# A nanobody against a Knr4/Smi1-like domain

The site on this Knr4/Smi1-like domain-containing protein from Chroococcidiopsis mixes aromatic and aliphatic side chains with many acidic ones, spread over helices and loops. A binder has to cover the greasy surfaces without stranding charged groups away from water.

Target sequence: MEDIWKGIEAWLAVNAPELLDSLKPGATEAEIQETESFLGVSLPEDVKAFYRIHDGQWAWYDKPELERYNSLYNLHRFLPLSRLREEWKIWLDVFENLEPEYQWVTLNSGETIPTWSEKFIPLTSDGCGDAYFLDLSAVLLGGNVGQIIENRKCNGLYPVASSFRVWLEMFIADLEAGRYWYDGEIMVVAR

Starting nanobody: QVQLQESGGGLVQAGGSLRLSCAASGTDILFKAMGWYRQAPGKQREWVAGIEFAGYTGYADFVKGRFTISRDNAKNTVFLQMNSLKPEDTAVYYCNRSPGERRSKNDPWGKGTQVTVSS

Folding the sequences together gives this model.
């Protein structure tokens, strides 16, 4: 995981130094264990190794006077473990009160599944109900335990990568290929 | 088509309170970061407060501790509770997408609601 962070940081230092500045110091082992206990899960080692180096990003509501979005990945920010726990708890409490059209999604197979599960661990947020989840459920979309899925406003669940490490390797490859650029506010997908 | 309708403004004495409402149609505000802005005569429109999906809020320094943003997803409505009002708060107040969200073009502005604070 150090190699992945070094690649991301090197790219950000040149192309988006404000996003580099948004990276928080690494989480302690105690904070990681607290998060696992709170969620009732064991996090994959690649996820824990990621958080030991940087505990996500600070967000606009932490320093609203700066008016910075800090969108590192596709309009999303990486959540610190403290916000990850809060987002998970909010999803847990709110899901049952959503309108039915937001509680259920129909897959291409025709199967209807819930848009959220206690085993969906929020890694990112765009502030608008989109998230990339670590899927620990083992049952959705025929994927692997620990796969990365995208939730699009409870309107679809989309597998993105077979693991957290694979997902970040795809991100670094996209950065190096010039598929993203920083417009001074957000990361934009290049065409 | 997205439409935003602000209401709840009026004339109030300094130290008083008002509660503004922003009713949205043509969109579901549940999945948006929403905010309040204000514009005094001859001045540029300025951000006042924002709220995102997970309930995180931010406030401009000049209103911190006095104003509270909230929303009611069932009513598709955003609120701004304004307490301890000052003459400097006199402005037309607007709702729109918050600066904490940038993924789409700005929605059209509504007519706003006039807030006038007398000394």
């Amino acid at each position: 995981m150090e190699d992945i962070w070094k690649g991301i940081e090197a790219w950000l230092a040149v192309n988006a130094p404000e996003l580099l500045d948004s990276l928080k110091p690494g989480a302690t082992e105690a904070e990681i264990q607290e998060t696992e206990s709170f969620l009732g899960v064991s996090l994959p080692e690649d996820v824990k190794a990621f958080y030991r180096i940087h505990d996500g990003q600070w967000a606009w509501y932490d320093k609203p006077e700066l008016e910075r979005y800090n969108s590192l990945y596709n309009l999303h920010r990486f959540l610190p473990l403290s916000r990850l726990r809060e987002e998970w708890k909010i999803w847990l409490d709110v899901f049952e009160n959503l309108e039915p059209e937001y509680q259920w999604v129909t897959l291409n197979s025709g199967e209807t599944i819930p848009t959220w599960s206690e085993k969906f661990i929020p890694l990112t947020s765009d502030g608008c109900g989109d998230a990339y989840f670590l899927d620990l459920s083992a049952v959705l979309l025929g994927g692997n335990v620990g796969q990365i899925i995208e939730n699009r406003k409870c309107n679809g669940l989309y597998p993105v990568a077979s693991s957290f490490r694979v997902w970040l390797e795809m991100f670094i490859a996209d950065l190096e290929a010039g598929r993203y650029w920083y417009d001074g506010e957000i990361m934009v997908v290049a065409r | 088509q997205v439409q935003l309708q602000e209401s709840g403004g009026g004339l109030v004495q300094a130290g008083g309170s008002l509660r503004l409402s922003c009713a949205a149609s043509g969109t579901d505000i549940l999945f948006k970061a929403m905010g309040w802005y204000r514009q005094a005569p001859g001045k540029q429109r300025e951000w006042v407060a924002g709220i995102e999906f997970a309930g995180y809020t931010g406030y401009a320094d000049f209103v911190k501790g006095r104003f509270t943003i909230s929303r009611d997803n069932a009513k598709n409505t955003v609120f701004l509770q304004m307490n301890s009002l000052k003459p400097e708060d006199t402005a037309v107040y607007y709702c729109n997408r918050s600066p904490g969200e940038r993924r789409s073009k700005n929605d059209p502005w509504g007519k706003g609601t006039q807030v006038t604070v007398s000394s």

All structures and binding changes here are computational predictions, not experimental observations. Numbering runs sequentially along each chain and follows no antibody scheme. Each mutant is built from the best binder so far, called the reference, and compared with it.

## CDR2 and its flanking loops

The first mutant combines E52A and G100A. Binder Glu52 hydrogen-bonds to target Trp60, forms a salt bridge with Arg77 and packs against Trp60, Tyr61 and Gly127; binder Gly100 only grazes Trp60 and Tyr69. With these mutations, predicted binding drops sharply, and no reliable pose emerges. Losing the carboxylate is a plausible cause, but neither mutation is tested alone.

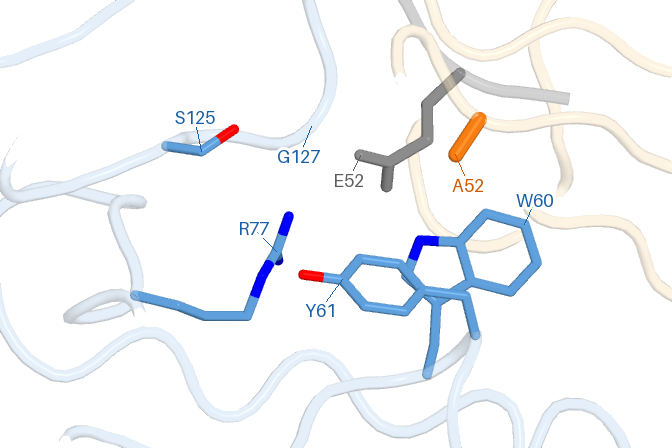
E52A beside target Trp60, Tyr61 and Arg77, with the old side chain gray, the new one orange and target residues blue. Only one of the repeated predictions is pictured each time, with dashes for its possible hydrogen bonds; some don't hold up in repeat predictions, and the text doesn't count them.

Next come K32S and F53T. Binder Lys32 brushes target Cys128, while binder Phe53 rests on Trp91, Cys128 and Gly129 and makes a backbone hydrogen bond with Gly127. The pair's computed effect is to weaken binding greatly. The pose is uncertain, though threonine probably covers too little of the surface under the ring.

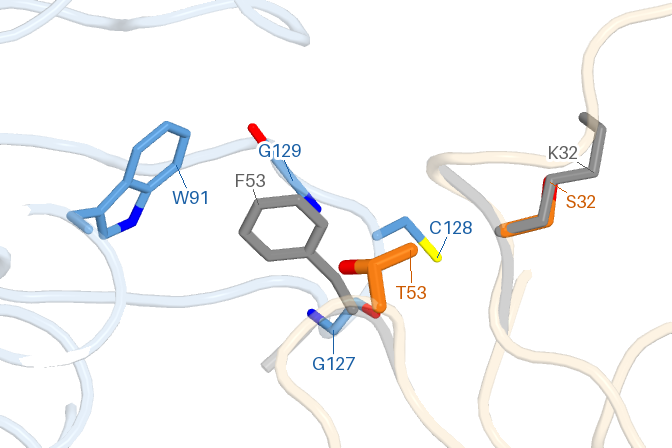
F53T and K32S overlaid near target Trp91, Gly127, Cys128 and Gly129.

E52Y again replaces the binder's partner for target Arg77, and E101V replaces a CDR3 glutamate lying against target Cys128. The predicted hold is far looser, with no dependable pose. Tyrosine is bulkier and cannot form the salt bridge, but valine may share the blame.

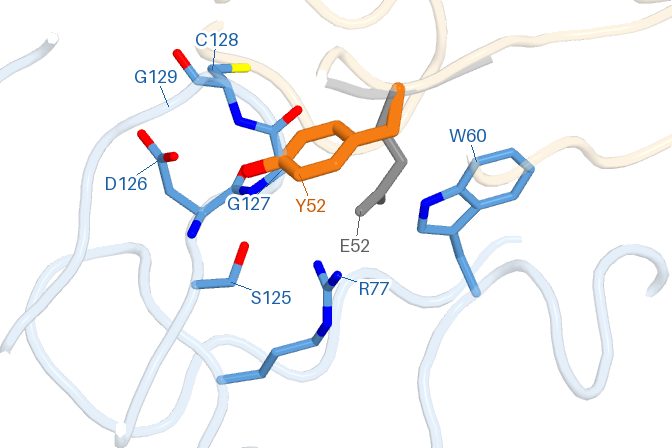
E52Y overlaid near target Trp60, Arg77 and Gly127.

## CDR3 along the acidic loops

R102H changes a binder arginine that packs on target Tyr69, Glu185 and Ile186 and forms salt bridges with Asp183 and Glu185. This mutant is predicted to bind about as tightly as the reference, which stays. Histidine gives up the salt bridges but lies against Tyr69, Leu75 and Ile186, and binder Phe31 gains target Trp91. The ion pairs may be worth little, or the new packing may compensate.

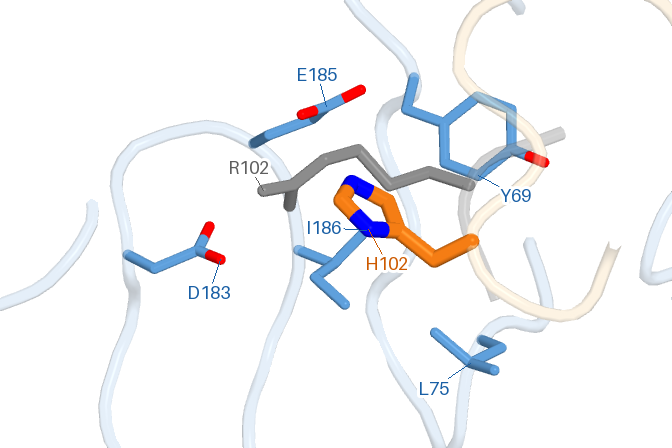
R102H with target Tyr69, Leu75, Asp183, Glu185 and Ile186.

## CDR1 and the neighboring contacts

F31V removes a binder ring that sits against target Tyr102, Cys128 and Lys153. The result is a predicted affinity loss. No trustworthy pose is available, but a short, branched valine probably cannot span the same surface.

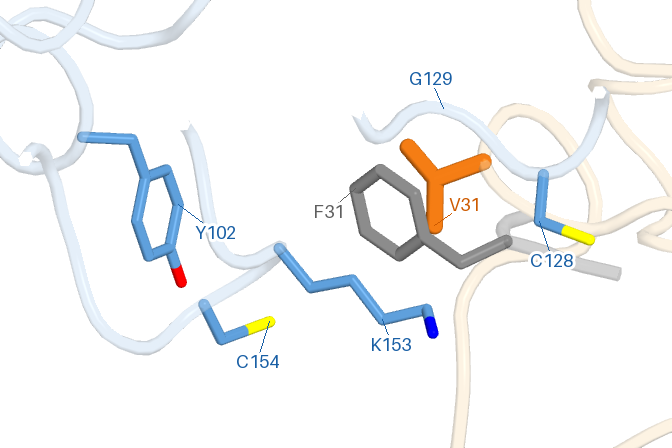
F31V near target Tyr102, Cys128 and Lys153.

L30R replaces a binder leucine that hardly reaches target Leu98. With this mutation, predicted binding goes up, and the mutant becomes the reference. Arg30 forms a salt bridge with target Glu99, so its length and charge seem to put an underused position to work.

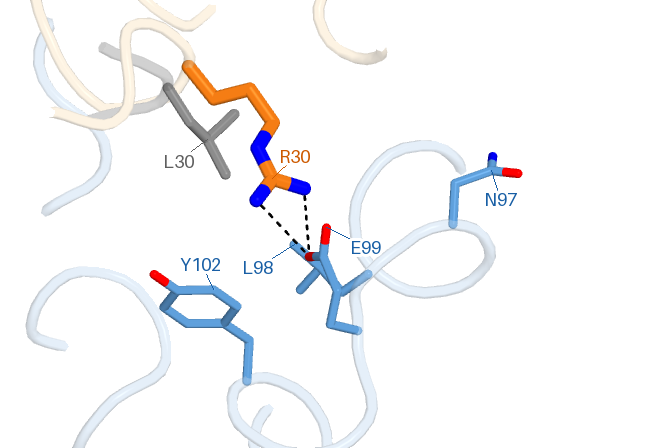
L30R beside target Leu98, Glu99 and Tyr102.

R30P removes that arginine, and T57N alters a CDR2 threonine at the fringe of target Trp60 and Tyr61. Their modelled effect is to weaken binding. The pose shifts, leaving Pro30 only skimming target Cys128 and Asn57 skimming Tyr61 and Arg83. Some packing appears elsewhere, but binder Phe31, Glu52 and Phe53 lose their packing on target Lys153, Trp60 and Trp91, respectively. Proline may distort CDR1, though its role is not isolated.

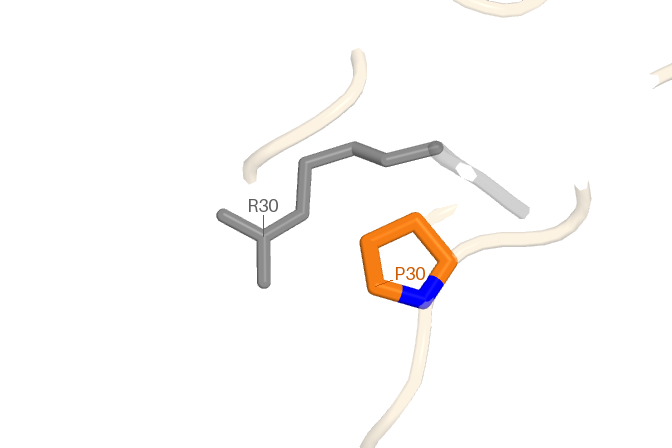
R30P with the earlier binder laid onto the mutant's pose and no target residue near enough to draw.

D28N and P99F change binder residues that, in the current reference, make only glancing contact with target Tyr102 and Tyr69, respectively. The predicted hold is tighter, and both mutations carry forward. Asn28 packs on Tyr102, Phe99 packs on target Trp60 and Glu67, and the backbone of binder Gly100 hydrogen-bonds to Tyr69. Binder Arg30 trades its salt bridge for packing on Leu98, so that ion pair appears dispensable. Added packing and one less negative charge could both help.

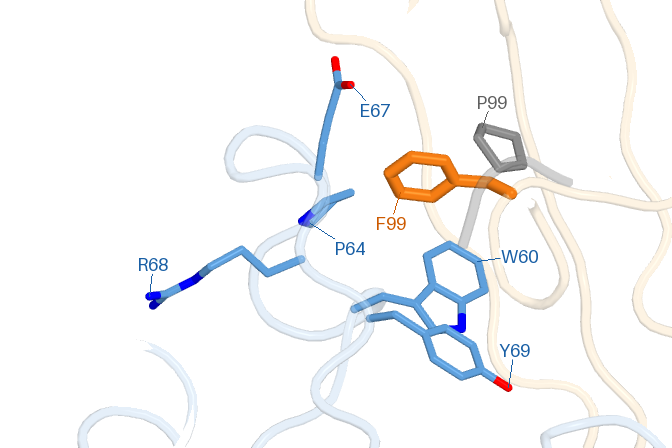
P99F among target Trp60, Pro64, Glu67 and Tyr69.

F31Y adds a hydroxyl to the binder ring now lying against target Trp91, Leu98, Tyr102 and Lys153. It comes with G50D, at a glycine just within reach of target Trp60. This mutant is predicted to bind far less tightly than the reference and has no convincing pose. Either the hydroxyl or the carboxylate could be buried without a partner.

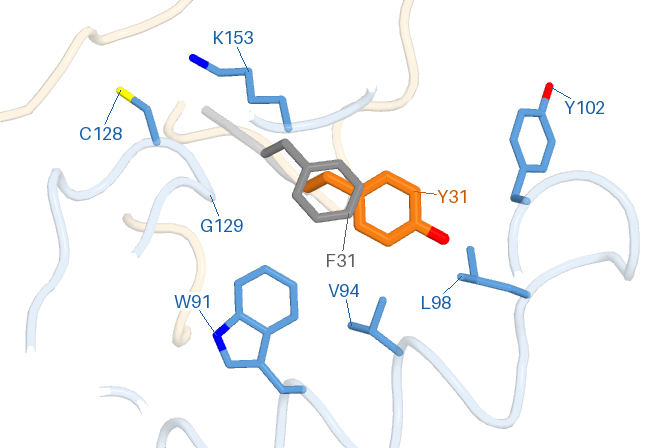
F31Y near target Trp91, Leu98, Tyr102 and Lys153.

F31E puts an acid in place of that same ring, while E52N neutralizes and shortens the binder's link to target Trp60 and Arg77. The result is a large predicted affinity loss, without a reliable pose. Aromatic packing and a salt bridge are presumably sacrificed together, and their costs cannot be separated.

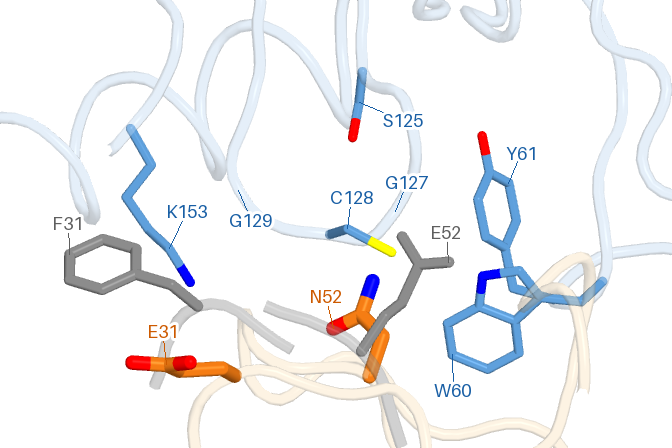
F31E and E52N with target Trp60, Tyr61, Cys128 and Lys153.

## Between CDR3 and CDR1

G100Q adds a side chain to the binder glycine whose backbone hydrogen-bonds to target Tyr69. With this mutation, predicted binding stays about level, and the reference is kept. Gln100 packs on Trp60 and Tyr69 in place of the hydrogen bond, apparently an even exchange. There seems to be room here for a neutral side chain.

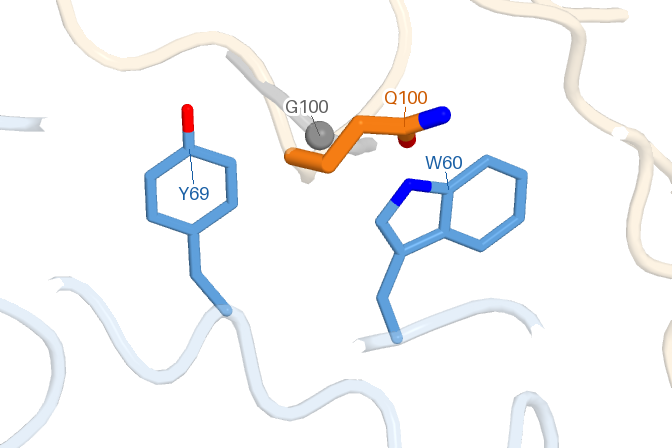
G100Q beside target Trp60 and Tyr69.

N28I and R30I replace binder residues resting on target Tyr102 and Leu98, respectively. Their computed effect is to weaken binding severely. Ile28 still meets Tyr102 and Ile30 finds Val94, but binder Phe31 loses Tyr102. The branched side chains may reshape CDR1, although these modest contact changes do not account for the size of the drop.

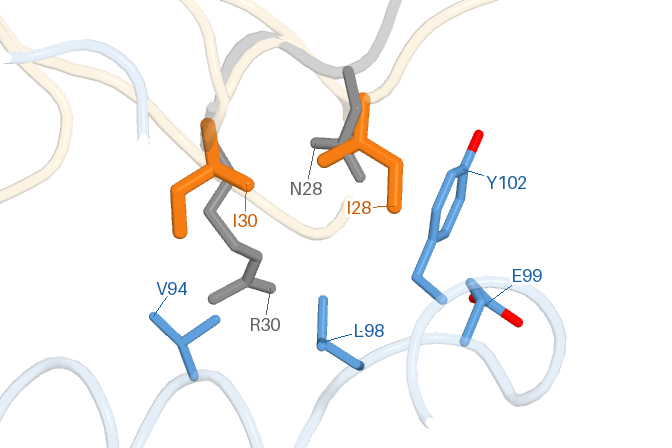
N28I and R30I near target Val94, Leu98 and Tyr102.

K32N changes a binder lysine that lightly touches target Gly127 and Cys128. E101R reverses the charge of a binder glutamate that packs on Cys128 close to the like-charged target Asp126. The predicted hold is tighter, and both mutations enter the reference.

Asn32 remains peripheral. Arg101 packs on target Pro64 and Glu67, hydrogen-bonds to the Pro64 backbone and forms a salt bridge with Glu67. Binder Phe99 moves from Trp60 and Glu67 to Tyr69 and Ile186, and binder Gly100 loses its hydrogen bond. Exchanging repulsion for attraction is a likely explanation, though E101R is not tested alone.

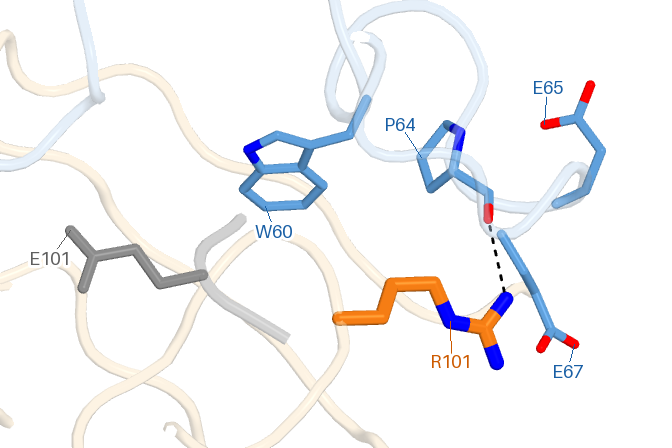
E101R near target Pro64, Glu65 and Glu67, with the earlier binder laid onto the mutant's pose.

G100D places an acid at a binder glycine that now only grazes target Trp60 and Tyr69. This mutant is predicted to bind less tightly than the reference. Asp100 packs on Tyr69, but binder Phe99 loses Ile186. Binder Arg101 gains a salt bridge with Glu185 while losing its hydrogen bond to Pro64 and its packing on Glu67. Since glutamine is tolerated in the earlier reference, charge seems a likelier problem than bulk.

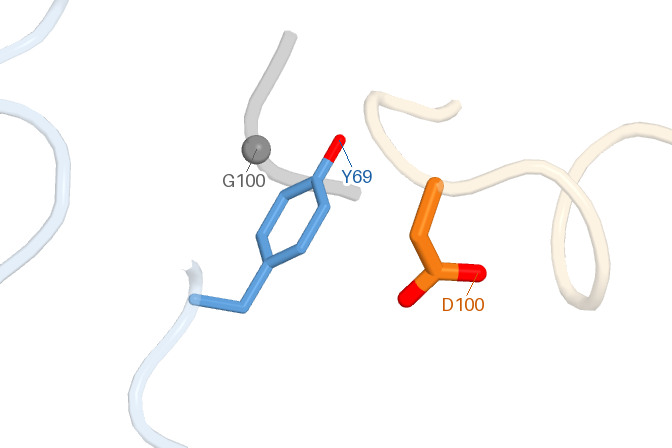
G100D beside target Tyr69, with the earlier binder laid onto the mutant's pose.

## CDR2 across the helices

F53M replaces the binder ring that now covers target Trp91, Val94, Cys128 and Gly129. The result is a large predicted affinity loss. Met53 keeps Trp91, Gly129 and the backbone hydrogen bond to Gly127, but loses Val94 and Cys128. Hydrophobicity alone seems insufficient: this patch probably needs a broad, rigid ring.

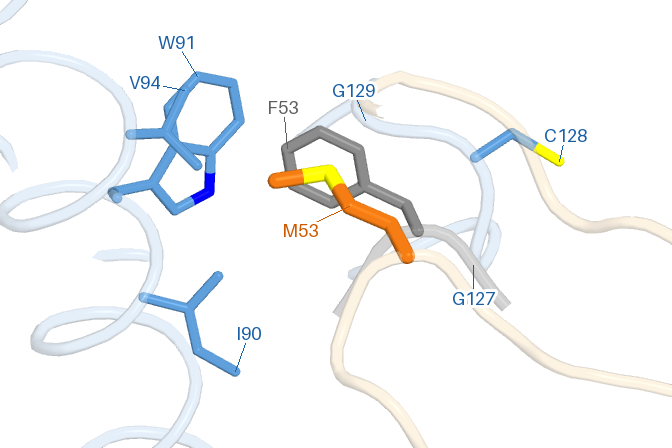
F53M with target Trp91, Val94, Cys128 and Gly129.

F31K replaces the binder ring presently against target Tyr102, Lys153 and Cys154, and A54I enlarges a binder alanine packed on target Ile90. With these mutations, predicted binding falls steeply and the pose is unresolved. The new lysine could repel Lys153, and the isoleucine could crowd the helix.

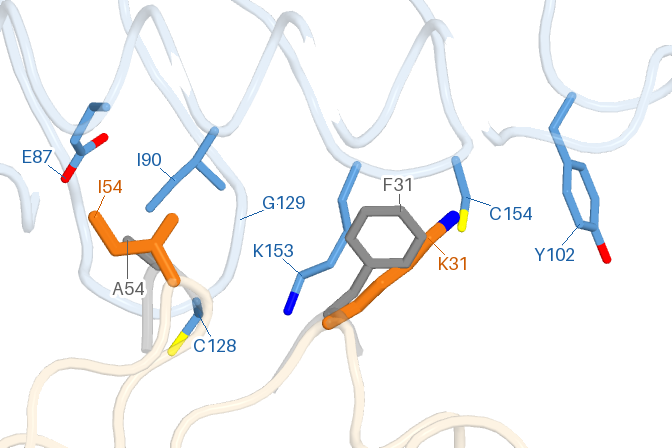
F31K and A54I near target Ile90, Tyr102, Lys153 and Cys154.

G50Q adds a side chain to a binder glycine that scarcely meets target Trp60. Its modelled effect is to weaken binding. Gln50 makes no better contact, and binder framework residue Trp47 loses target Trp60 and Pro64. Binder Tyr56 also loses Glu87, and binder Asp61 approaches the like-charged Glu67. Despite small gains elsewhere, the added bulk appears to disturb its neighbors.

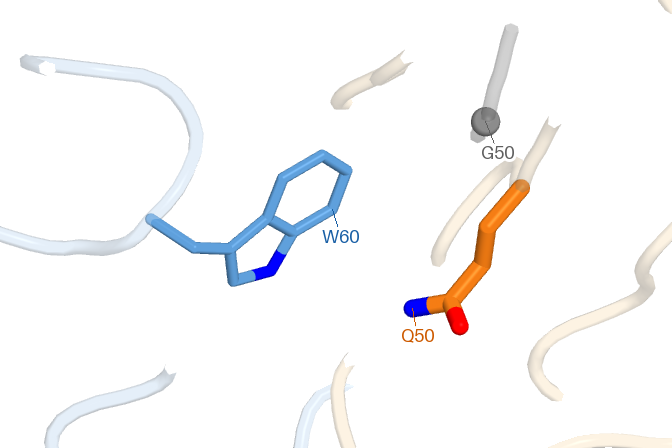
G50Q beside target Trp60.

## The interface as a whole

The best design carries D28N, L30R, K32N, P99F and E101R. It is predicted to bind far better than the starting nanobody, and its modelled interface is confident.

Final sequence: QVQLQESGGGLVQAGGSLRLSCAASGTNIRFNAMGWYRQAPGKQREWVAGIEFAGYTGYADFVKGRFTISRDNAKNTVFLQMNSLKPEDTAVYYCNRSFGRRRSKNDPWGKGTQVTVSS

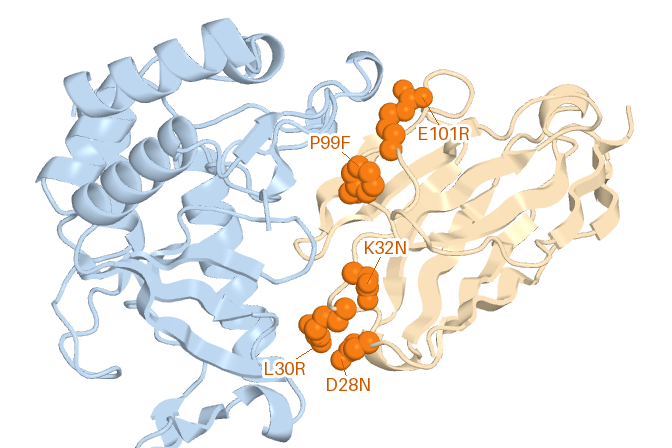
The final complex, with the target pale blue, the binder pale orange and side chains that differ from the start as orange spheres.

The predictions favor phenylalanine at binder position 53, over target Trp91, Val94 and Cys128, and at position 31, against Tyr102, Lys153 and Cys154. Single substitutions support both. They also favor keeping binder Glu52 paired with target Trp60 and Arg77, although it is only ever changed alongside another residue. Binder Trp47 on target Trp60 and Pro64, and binder Tyr56 on Tyr61 and Glu86, complete this core but are never mutated.

Around the core, the predictions favor a long, basic side chain at binder position 30, near target Leu98 and Glu99. On the evidence of paired mutations, they also favor a neutral amide at 28, an aromatic ring at 99 for Tyr69 and Ile186, and arginine at 101 for Pro64 and Glu67. Binder position 102 accepts histidine as well as arginine, and 100 accepts glutamine as well as glycine.

The changes to avoid, by these predictions, are replacing the rings at binder positions 31 and 53, adding bulk at 50, placing an acid at 100, and putting isoleucine at both 28 and 30.